# Substitutions in a nanobody designed against a bacterial Bro-N domain-containing protein

Target sequence: MMKRDLIVFEHERFELTGYDVWMTAGEIASLLGVTIMKVRCIINRMRSQLAVNLDLISKYDLLESGYKDELYNLECVIAISYHVHTGLASEFRRWICDRVTRRKERAMIVYL

Starting nanobody sequence: EVQLVESGGGLVQAGGSLRLSCVASGITVRKSMIAWYRQPPGNERDWVATILRRIINYADSVKGRFTVSRDNAKNTLYLQMNSLEPEDTATYYCWDFSKLIWGQGTLVTVSS

A model of the two together, with the target as the first chain:
Amino acid sequence: MMKRDLIVFEHERFELTGYDVWMTAGEIASLLGVTIMKVRCIINRMRSQLAVNLDLISKYDLLESGYKDELYNLECVIAISYHVHTGLASEFRRWICDRVTRRKERAMIVYL
Amino acid sequence: EVQLVESGGGLVQAGGSLRLSCVASGITVRKSMIAWYRQPPGNERDWVATILRRIINYADSVKGRFTVSRDNAKNTLYLQMNSLEPEDTATYYCWDFSKLIWGQGTLVTVSS
């Protein structure tokens, strides 16, 4: 059975549903408060600039809707968030930073 | 069970106004991150606006014309649409980030 985890907002905070986050461009757009076209534009720019290795952070898979779509992992979502200047993107980035610093782990490398 | 029910759609002339409602059950609108989407005939679904607590982000195409608000006592989210244009013709949906649930949609038709 295919599973994917998501970034959701529950209990008045952002949460991960698990360790294996994969999101569509539409889900990312909603999370960050931008259009799907803007998300796709950012992804294409990152791909052309080799800023991220999309083979490692994206895949093409079957959704619950029965259609296949491209999915982007958490690293990619975080990278996209730094190209977006909305209040939602700011809240998301703050949440990410809070989680990283509270664990005494090395900070995640973020592509800007 | 979580449900989102949109209403308030209809036929309106260009320049007119409509207010859409998204009535939620199984979630609390005040504590949720909820988005409005629209799907124009023959096109893919596109993001319109997202509300998270006091943060509201709008797509550029609707900024200044559309306003999101909520009534916590009625557990309802509203989309006030002013200065409607034929390009706003679409089925409008609300979507909840905690359960990743779509409503059934409400059709808005804007005639010239």

The site on this Bro-N domain-containing protein combines strand residues around Phe9, helical surfaces at Ser30 and Leu88, and nearby loops. The starting nanobody covers the target's Phe9, Phe14, Leu31 and Leu88 with side chains from its binding loops (CDRs), while its framework lies against the Ser30 helix and the loop that follows.

All structures and outcomes described here are computed, and none has been measured. Residues are numbered sequentially along each chain, without an antibody numbering scheme. Each mutant is made from, and compared with, the best design so far.

## Thr50 to Phe

Changing Thr50 to Phe in CDR2 is predicted to be highly damaging. The threonine hydrogen-bonds to the backbone of target Ser30 and rests against target Leu88, whereas the mutant has no reliable binding pose. Phenylalanine lacks the hydroxyl and is probably too large for this space.

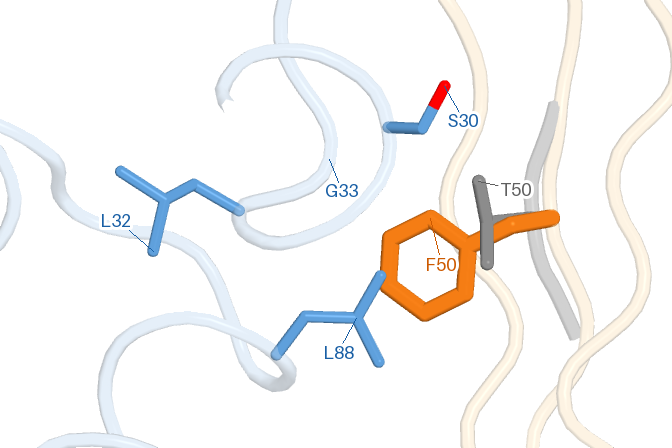
Thr50 to Phe, laid onto the earlier design's pose near target Ser30, Gly33 and Leu88, with the old side chain in gray, the new one in orange and target residues in blue. Each close-up shows one of several predicted models, with close polar atoms joined by dashes; a bond that most other predictions lack is treated as absent in the text.

## Met33 to Phe

Replacing Met33 in CDR1 with Phe is predicted to diminish binding sharply. Methionine sits among the target's Phe9, Phe14, Leu31 and Leu88, and with phenylalanine the complex cannot be modelled with confidence. Both side chains are nonpolar, so a flexible chain may simply fit this cluster better than a rigid ring.

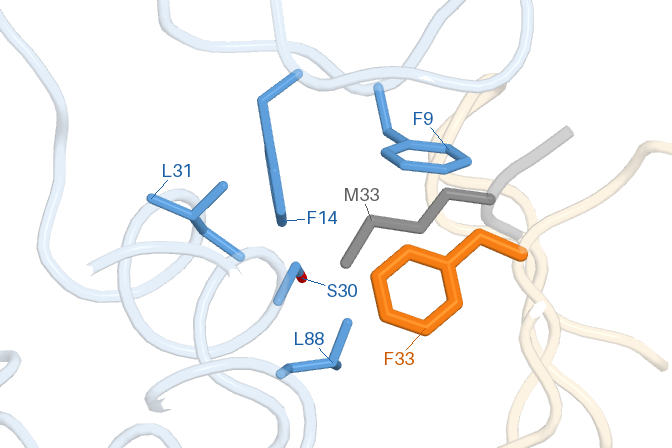
Met33 to Phe, with target Phe9, Phe14, Leu31 and Leu88.

## Asn57 to Gln

The CDR2 substitution Asn57 to Gln is predicted to be tolerated, with little change, and is not carried forward. Asparagine touches target Gly33, Thr86 and Leu88 and hydrogen-bonds to the Leu88 backbone. Glutamine stays against Thr86 and Leu88 but loses the rest, suggesting that this particular hydrogen bond is dispensable when a similar amide fills the position.

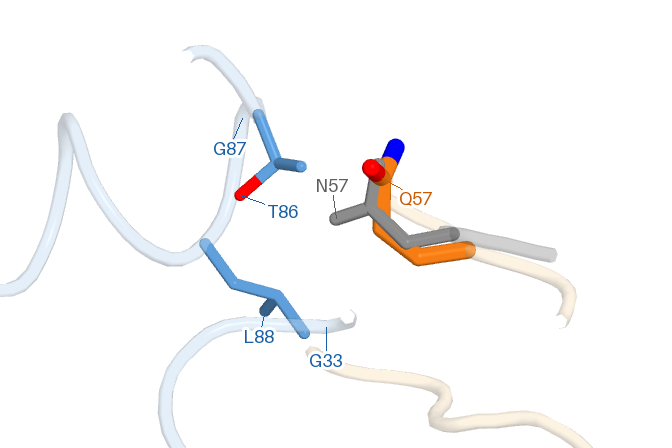
Asn57 to Gln, with target Gly33, Thr86 and Leu88.

## Asn57 to Leu

For Asn57 to Leu, the predicted effect is strongly negative. No dependable pose emerges to replace the asparagine's contacts with target Gly33, Thr86 and Leu88. Leucine is close to asparagine in size, so the likelier problem is its nonpolar tip, which cannot satisfy the target backbone nearby.

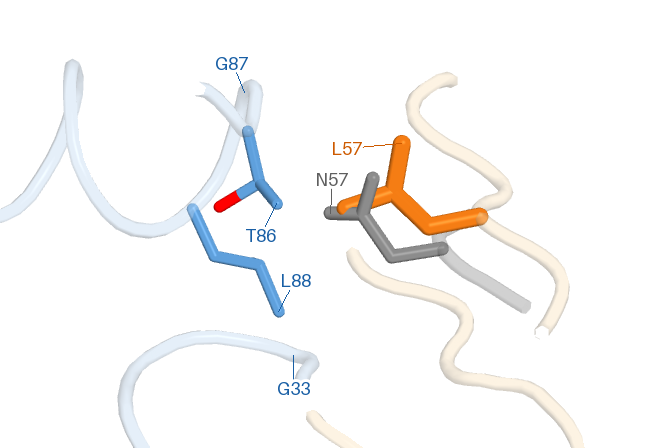
Leu in place of Asn57, beside target Thr86, Gly87 and Leu88.

## Thr50 to Asn

Thr50 to Asn is predicted to be very harmful. Asparagine could in principle preserve the hydrogen bond to the backbone of target Ser30, yet the mutant finds no convincing placement. Together with the phenylalanine result, this suggests a need for threonine's compact shape, which offers a hydroxyl for Ser30 and a methyl group for target Leu88.

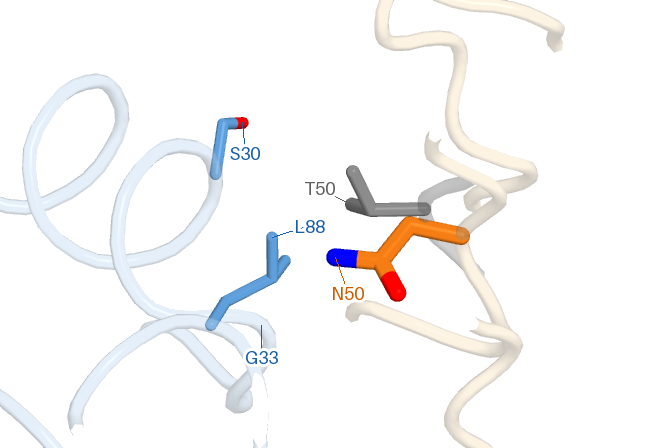
Thr50 to Asn, with target Ser30, Gly33 and Leu88.

## Ser32 to Asp

Substituting Asp for Ser32 in CDR1 is predicted to diminish binding greatly. The serine only grazes target Phe9, so its contacts do not explain why the mutant's pose becomes uncertain. A negative charge may be unwelcome beside the aromatic ring, or it may disturb the loop.

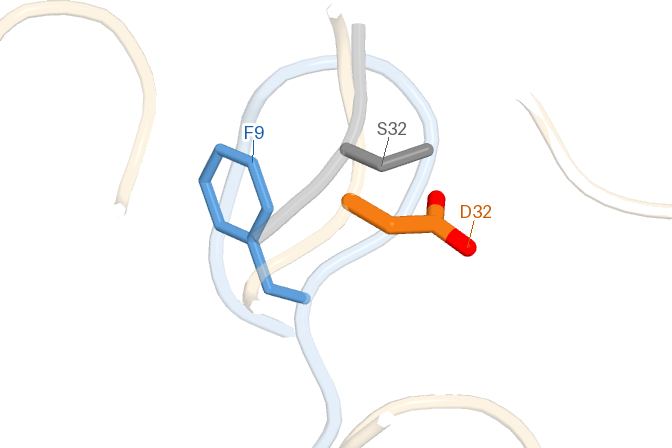
Ser32 to Asp, next to target Phe9.

## Ile55 to Tyr

Ile55 to Tyr, in CDR2, is predicted to be harmful. Isoleucine lies on the target helix at Gly87, Leu88 and Glu91, while the tyrosine mutant lacks a trustworthy pose. Because glycine has no side chain, a compact aliphatic group can approach the helix closely, and a long aromatic one probably fits less well.

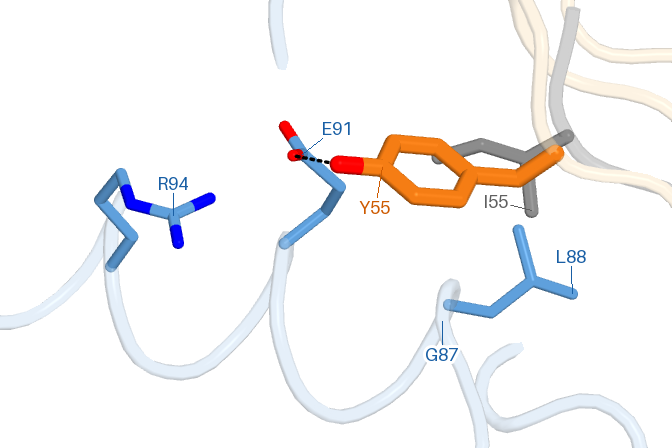
Ile55 to Tyr, with target Gly87, Leu88, Glu91 and Arg94.

## Ser98 to Ile

In CDR3, Ser98 to Ile is predicted to be severely damaging. The serine lies against Glu10 on the target strand, and the mutant cannot be placed reliably. A branched, nonpolar side chain may crowd the strand where a small polar one lets the loop come close.

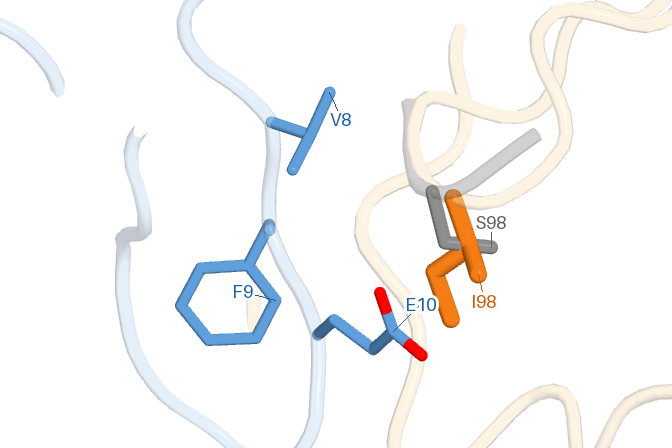
Ser98 to Ile, alongside target Val8, Phe9 and Glu10.

## Leu52 to Pro

The predicted effect of Leu52 to Pro in CDR2 is strongly negative. Leucine joins the binder's Met33 in covering target Phe9, Phe14 and Leu88, and with proline no clear binding mode remains. Proline has less reach and restricts the backbone, so it may spoil both the hydrophobic packing and the loop's shape.

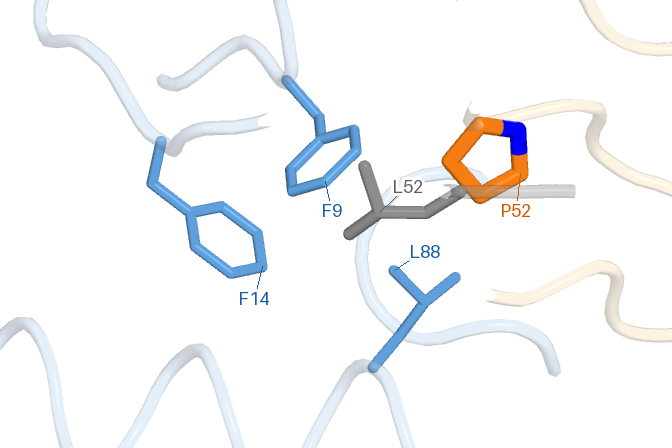
Leu52 to Pro, with target Phe9, Phe14 and Leu88.

## Ser98 to Tyr

Ser98 to Tyr is predicted to be very harmful. The serine's contact with target Glu10 gives way to an unresolved pose, even though tyrosine keeps a hydroxyl. As isoleucine fares similarly, bulk is the simplest explanation for both results.

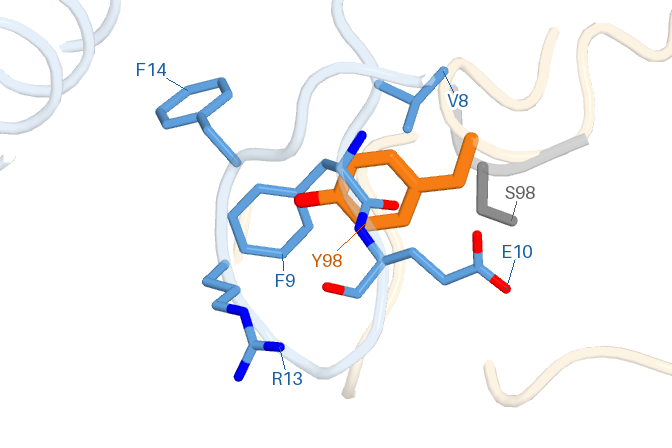
Ser98 to Tyr, laid onto the earlier design's pose near target Val8, Phe9, Glu10 and Phe14.

## Lys31 to Trp

Changing Lys31 to Trp in CDR1 is predicted to boost binding substantially, and the mutant becomes the best design so far. Both side chains lie against target Glu12. The lysine forms no salt bridge there, so its charge may contribute little, while tryptophan offers a broad surface for the glutamate's aliphatic stem.

The interface also shifts elsewhere. The binder's Asp46 gains a hydrogen bond to the backbone of target Ile36, and its Trp47 and Trp95 reach target Ala29 and Glu27, respectively. Meanwhile, its Met33 leaves target Leu88, and its Tyr37 and Phe97 stop packing against target Ser30. The local contact alone does not account for so large a gain, which may come from the whole binder settling differently.

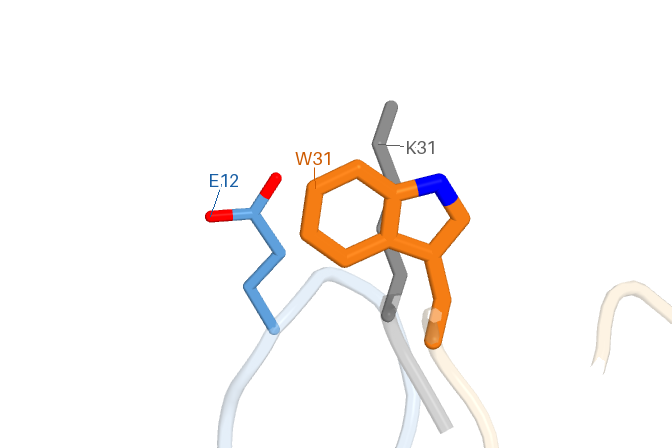
Lys31 to Trp, beside target Glu12.

## Ile55 to Phe

Ile55 to Phe, made in the design carrying Trp31, is predicted to be highly damaging. Isoleucine's fit against target Gly87, Leu88 and Glu91 is replaced by no credible pose. Rings with and without a hydroxyl both do poorly here, which points to their size and shape as the cause.

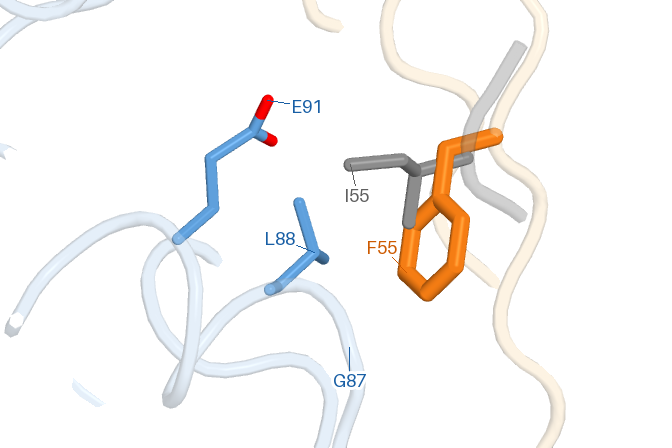
Ile55 to Phe, with target Gly87, Leu88 and Glu91.

## Trp95 to Ser

Trp95 to Ser, at the base of CDR3, is predicted to diminish binding markedly. Tryptophan rests on target Glu27 and Ser30, whereas serine makes no lasting contact with the target.

The binder's Tyr37 also loses its hydrogen bond to the backbone of target Gly26, and its Trp47 loses target Ala29 and Ser30. Packing gained elsewhere, with target Leu88, Ser30 and Ile36, does not compensate. The large ring probably helps seat the neighbouring framework on this helix.

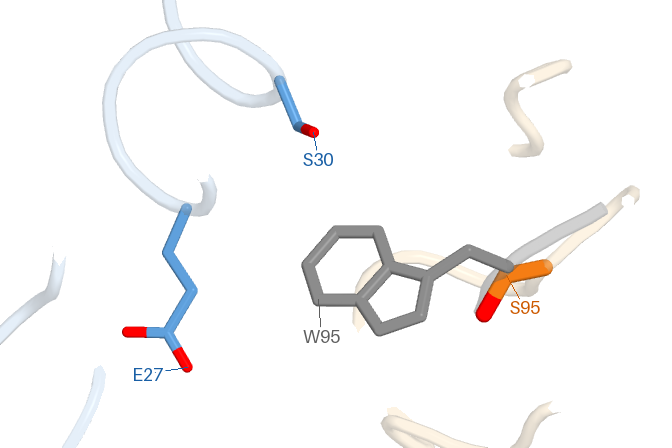
Trp95 to Ser, with target Glu27 and Ser30.

## Leu100 to Arg

Leu100 to Arg, in CDR3, is predicted to be advantageous, and this mutant, which retains Trp31, becomes the best design so far. In the preceding design, leucine lies against target Leu6 and Glu27. Arginine keeps those contacts and adds a salt bridge to Glu27 and a hydrogen bond to the backbone of target Ile7, although the binder's Ser98 no longer touches target Val8.

Arginine likely suits this mixed surface because its long stem can pack as leucine does while its charged tip satisfies nearby polar groups.

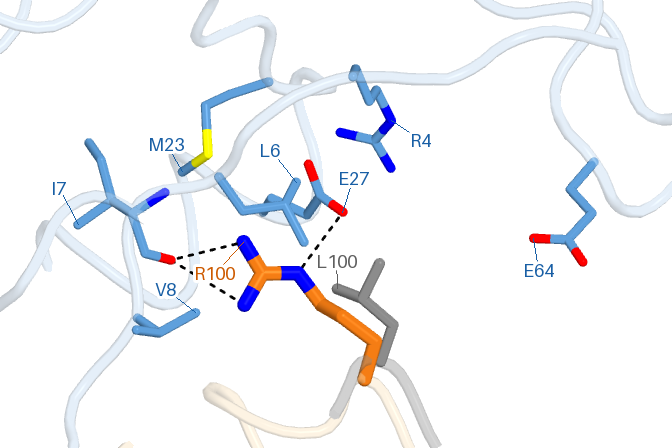
Leu100 to Arg, with target residues including Leu6, Ile7 and Glu27.

## Arg30 to Ser

Replacing the binder's Arg30 in CDR1 with Ser is predicted to be harmless, bringing no clear gain, and is not adopted. Neither side chain keeps a consistent contact with the target, which probably explains why size and charge matter so little here.

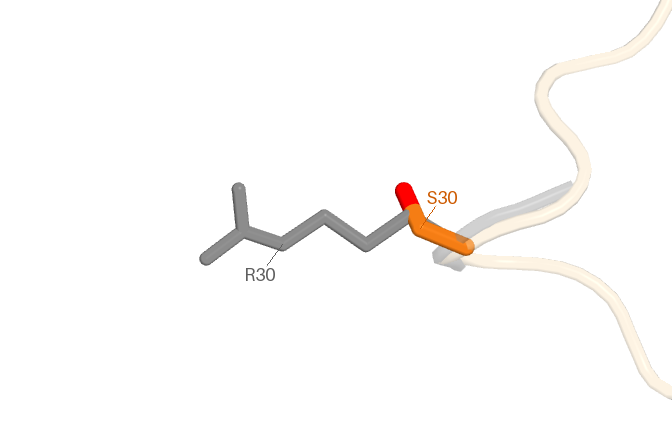
Arg30 to Ser, with no target residue near enough to be drawn.

## Arg54 to Asp

Arg54 to Asp in CDR2 is predicted to be tolerated, leaving the outcome about the same, and arginine is retained. Neither residue engages the target steadily. The binder's adjacent Arg53 loses its hydrogen bond to the backbone of target Glu12, but neither this nor the charge reversal has an evident net cost.

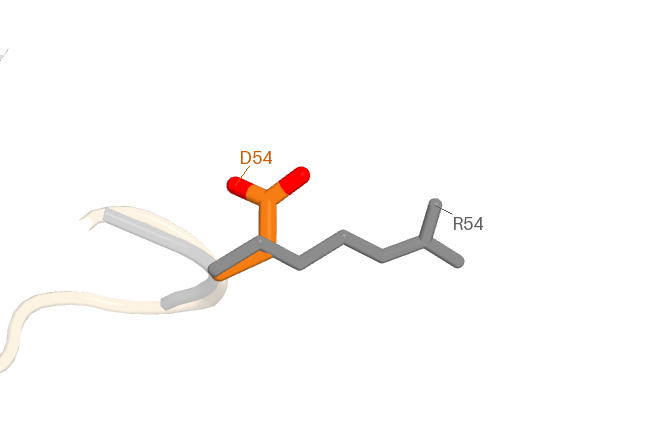
Arg54 to Asp, with no target residue close enough to appear.

## Phe97 to Leu

For Phe97 to Leu in CDR3, the predicted effect is large and negative. Phenylalanine spans target Ile7, Val8, Met23 and Leu31, but leucine reaches only Val8, apparently leaving this hydrophobic patch underfilled.

The binder's Tyr37 also loses its hydrogen bond to target Ser30, and its Arg100 loses both the bond to target Ile7 and its packing against target Glu27. New contacts, including a salt bridge from Arg100 to target Glu64, do not make up the difference.

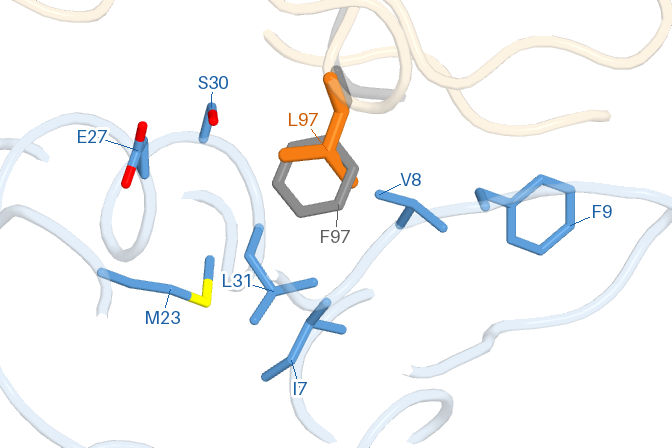
Phe97 to Leu, with target Ile7, Val8, Met23 and Leu31.

## Asn57 to Tyr

Asn57 to Tyr is predicted to be strongly damaging. Tyrosine still touches target Leu88, but trades target Thr86 for Gly87 and the Leu88 backbone hydrogen bond for one to target Glu91. The binder's Leu52 and Phe97 gain contacts, while its Trp47 comes away from target Ala29, Ser30 and Thr35.

The ring may force the framework out of place. Taken with the glutamine and leucine mutants, this suggests that position 57 needs a side chain that is both polar and modest in size.

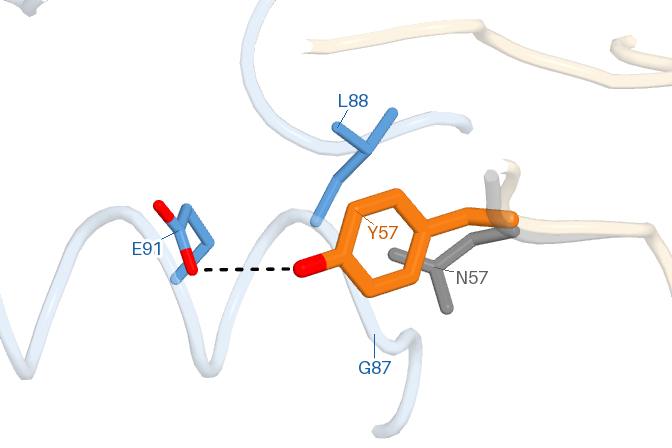
Asn57 to Tyr, with the old binder laid onto the new pose near target Gly87, Leu88 and Glu91.

## The final design

The best design overall carries Lys31 to Trp and Leu100 to Arg. It is predicted to bind far better than the starting nanobody, and its interface is modelled with confidence.

Final nanobody sequence: EVQLVESGGGLVQAGGSLRLSCVASGITVRWSMIAWYRQPPGNERDWVATILRRIINYADSVKGRFTVSRDNAKNTLYLQMNSLEPEDTATYYCWDFSKRIWGQGTLVTVSS

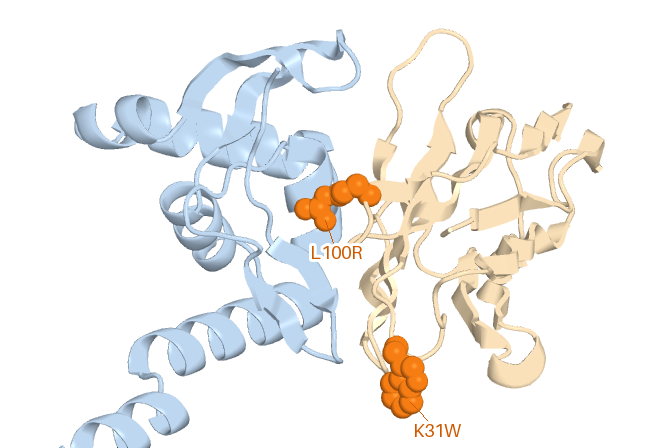
The final complex, with the target in pale blue, the binder in pale orange and the side chains that differ from the start as orange spheres.

## What this target wants from a binder

The predictions favor closely fitted nonpolar side chains over the target's hydrophobic surface: Met33 and Leu52 at the patch around target Phe9 and Phe14, Ile55 on the Leu88 helix, and Phe97 across target Ile7, Val8, Met23 and Leu31. They also favor tryptophan at binder position 31, against target Glu12, and at 95, against target Glu27 and Ser30.

The preferred polar residues are threonine at binder position 50, an amide at 57, a small serine at 98, and arginine at 100 to link target Glu27 with the Ile7 backbone. The binder's Tyr37 and Trp47 lie on the Ser30 helix, and its Glu44, Arg53 and Lys99 form salt bridges with target Arg40, Glu91 and Glu10, respectively, although none of these was varied.

Binder positions 30 and 54 appear permissive. The predictions argue against aromatic rings at 33, 50, 55, 57 and 98, aliphatic replacements at 57 and 98, asparagine at 50, aspartate at 32, proline at 52, and smaller side chains at 95 and 97.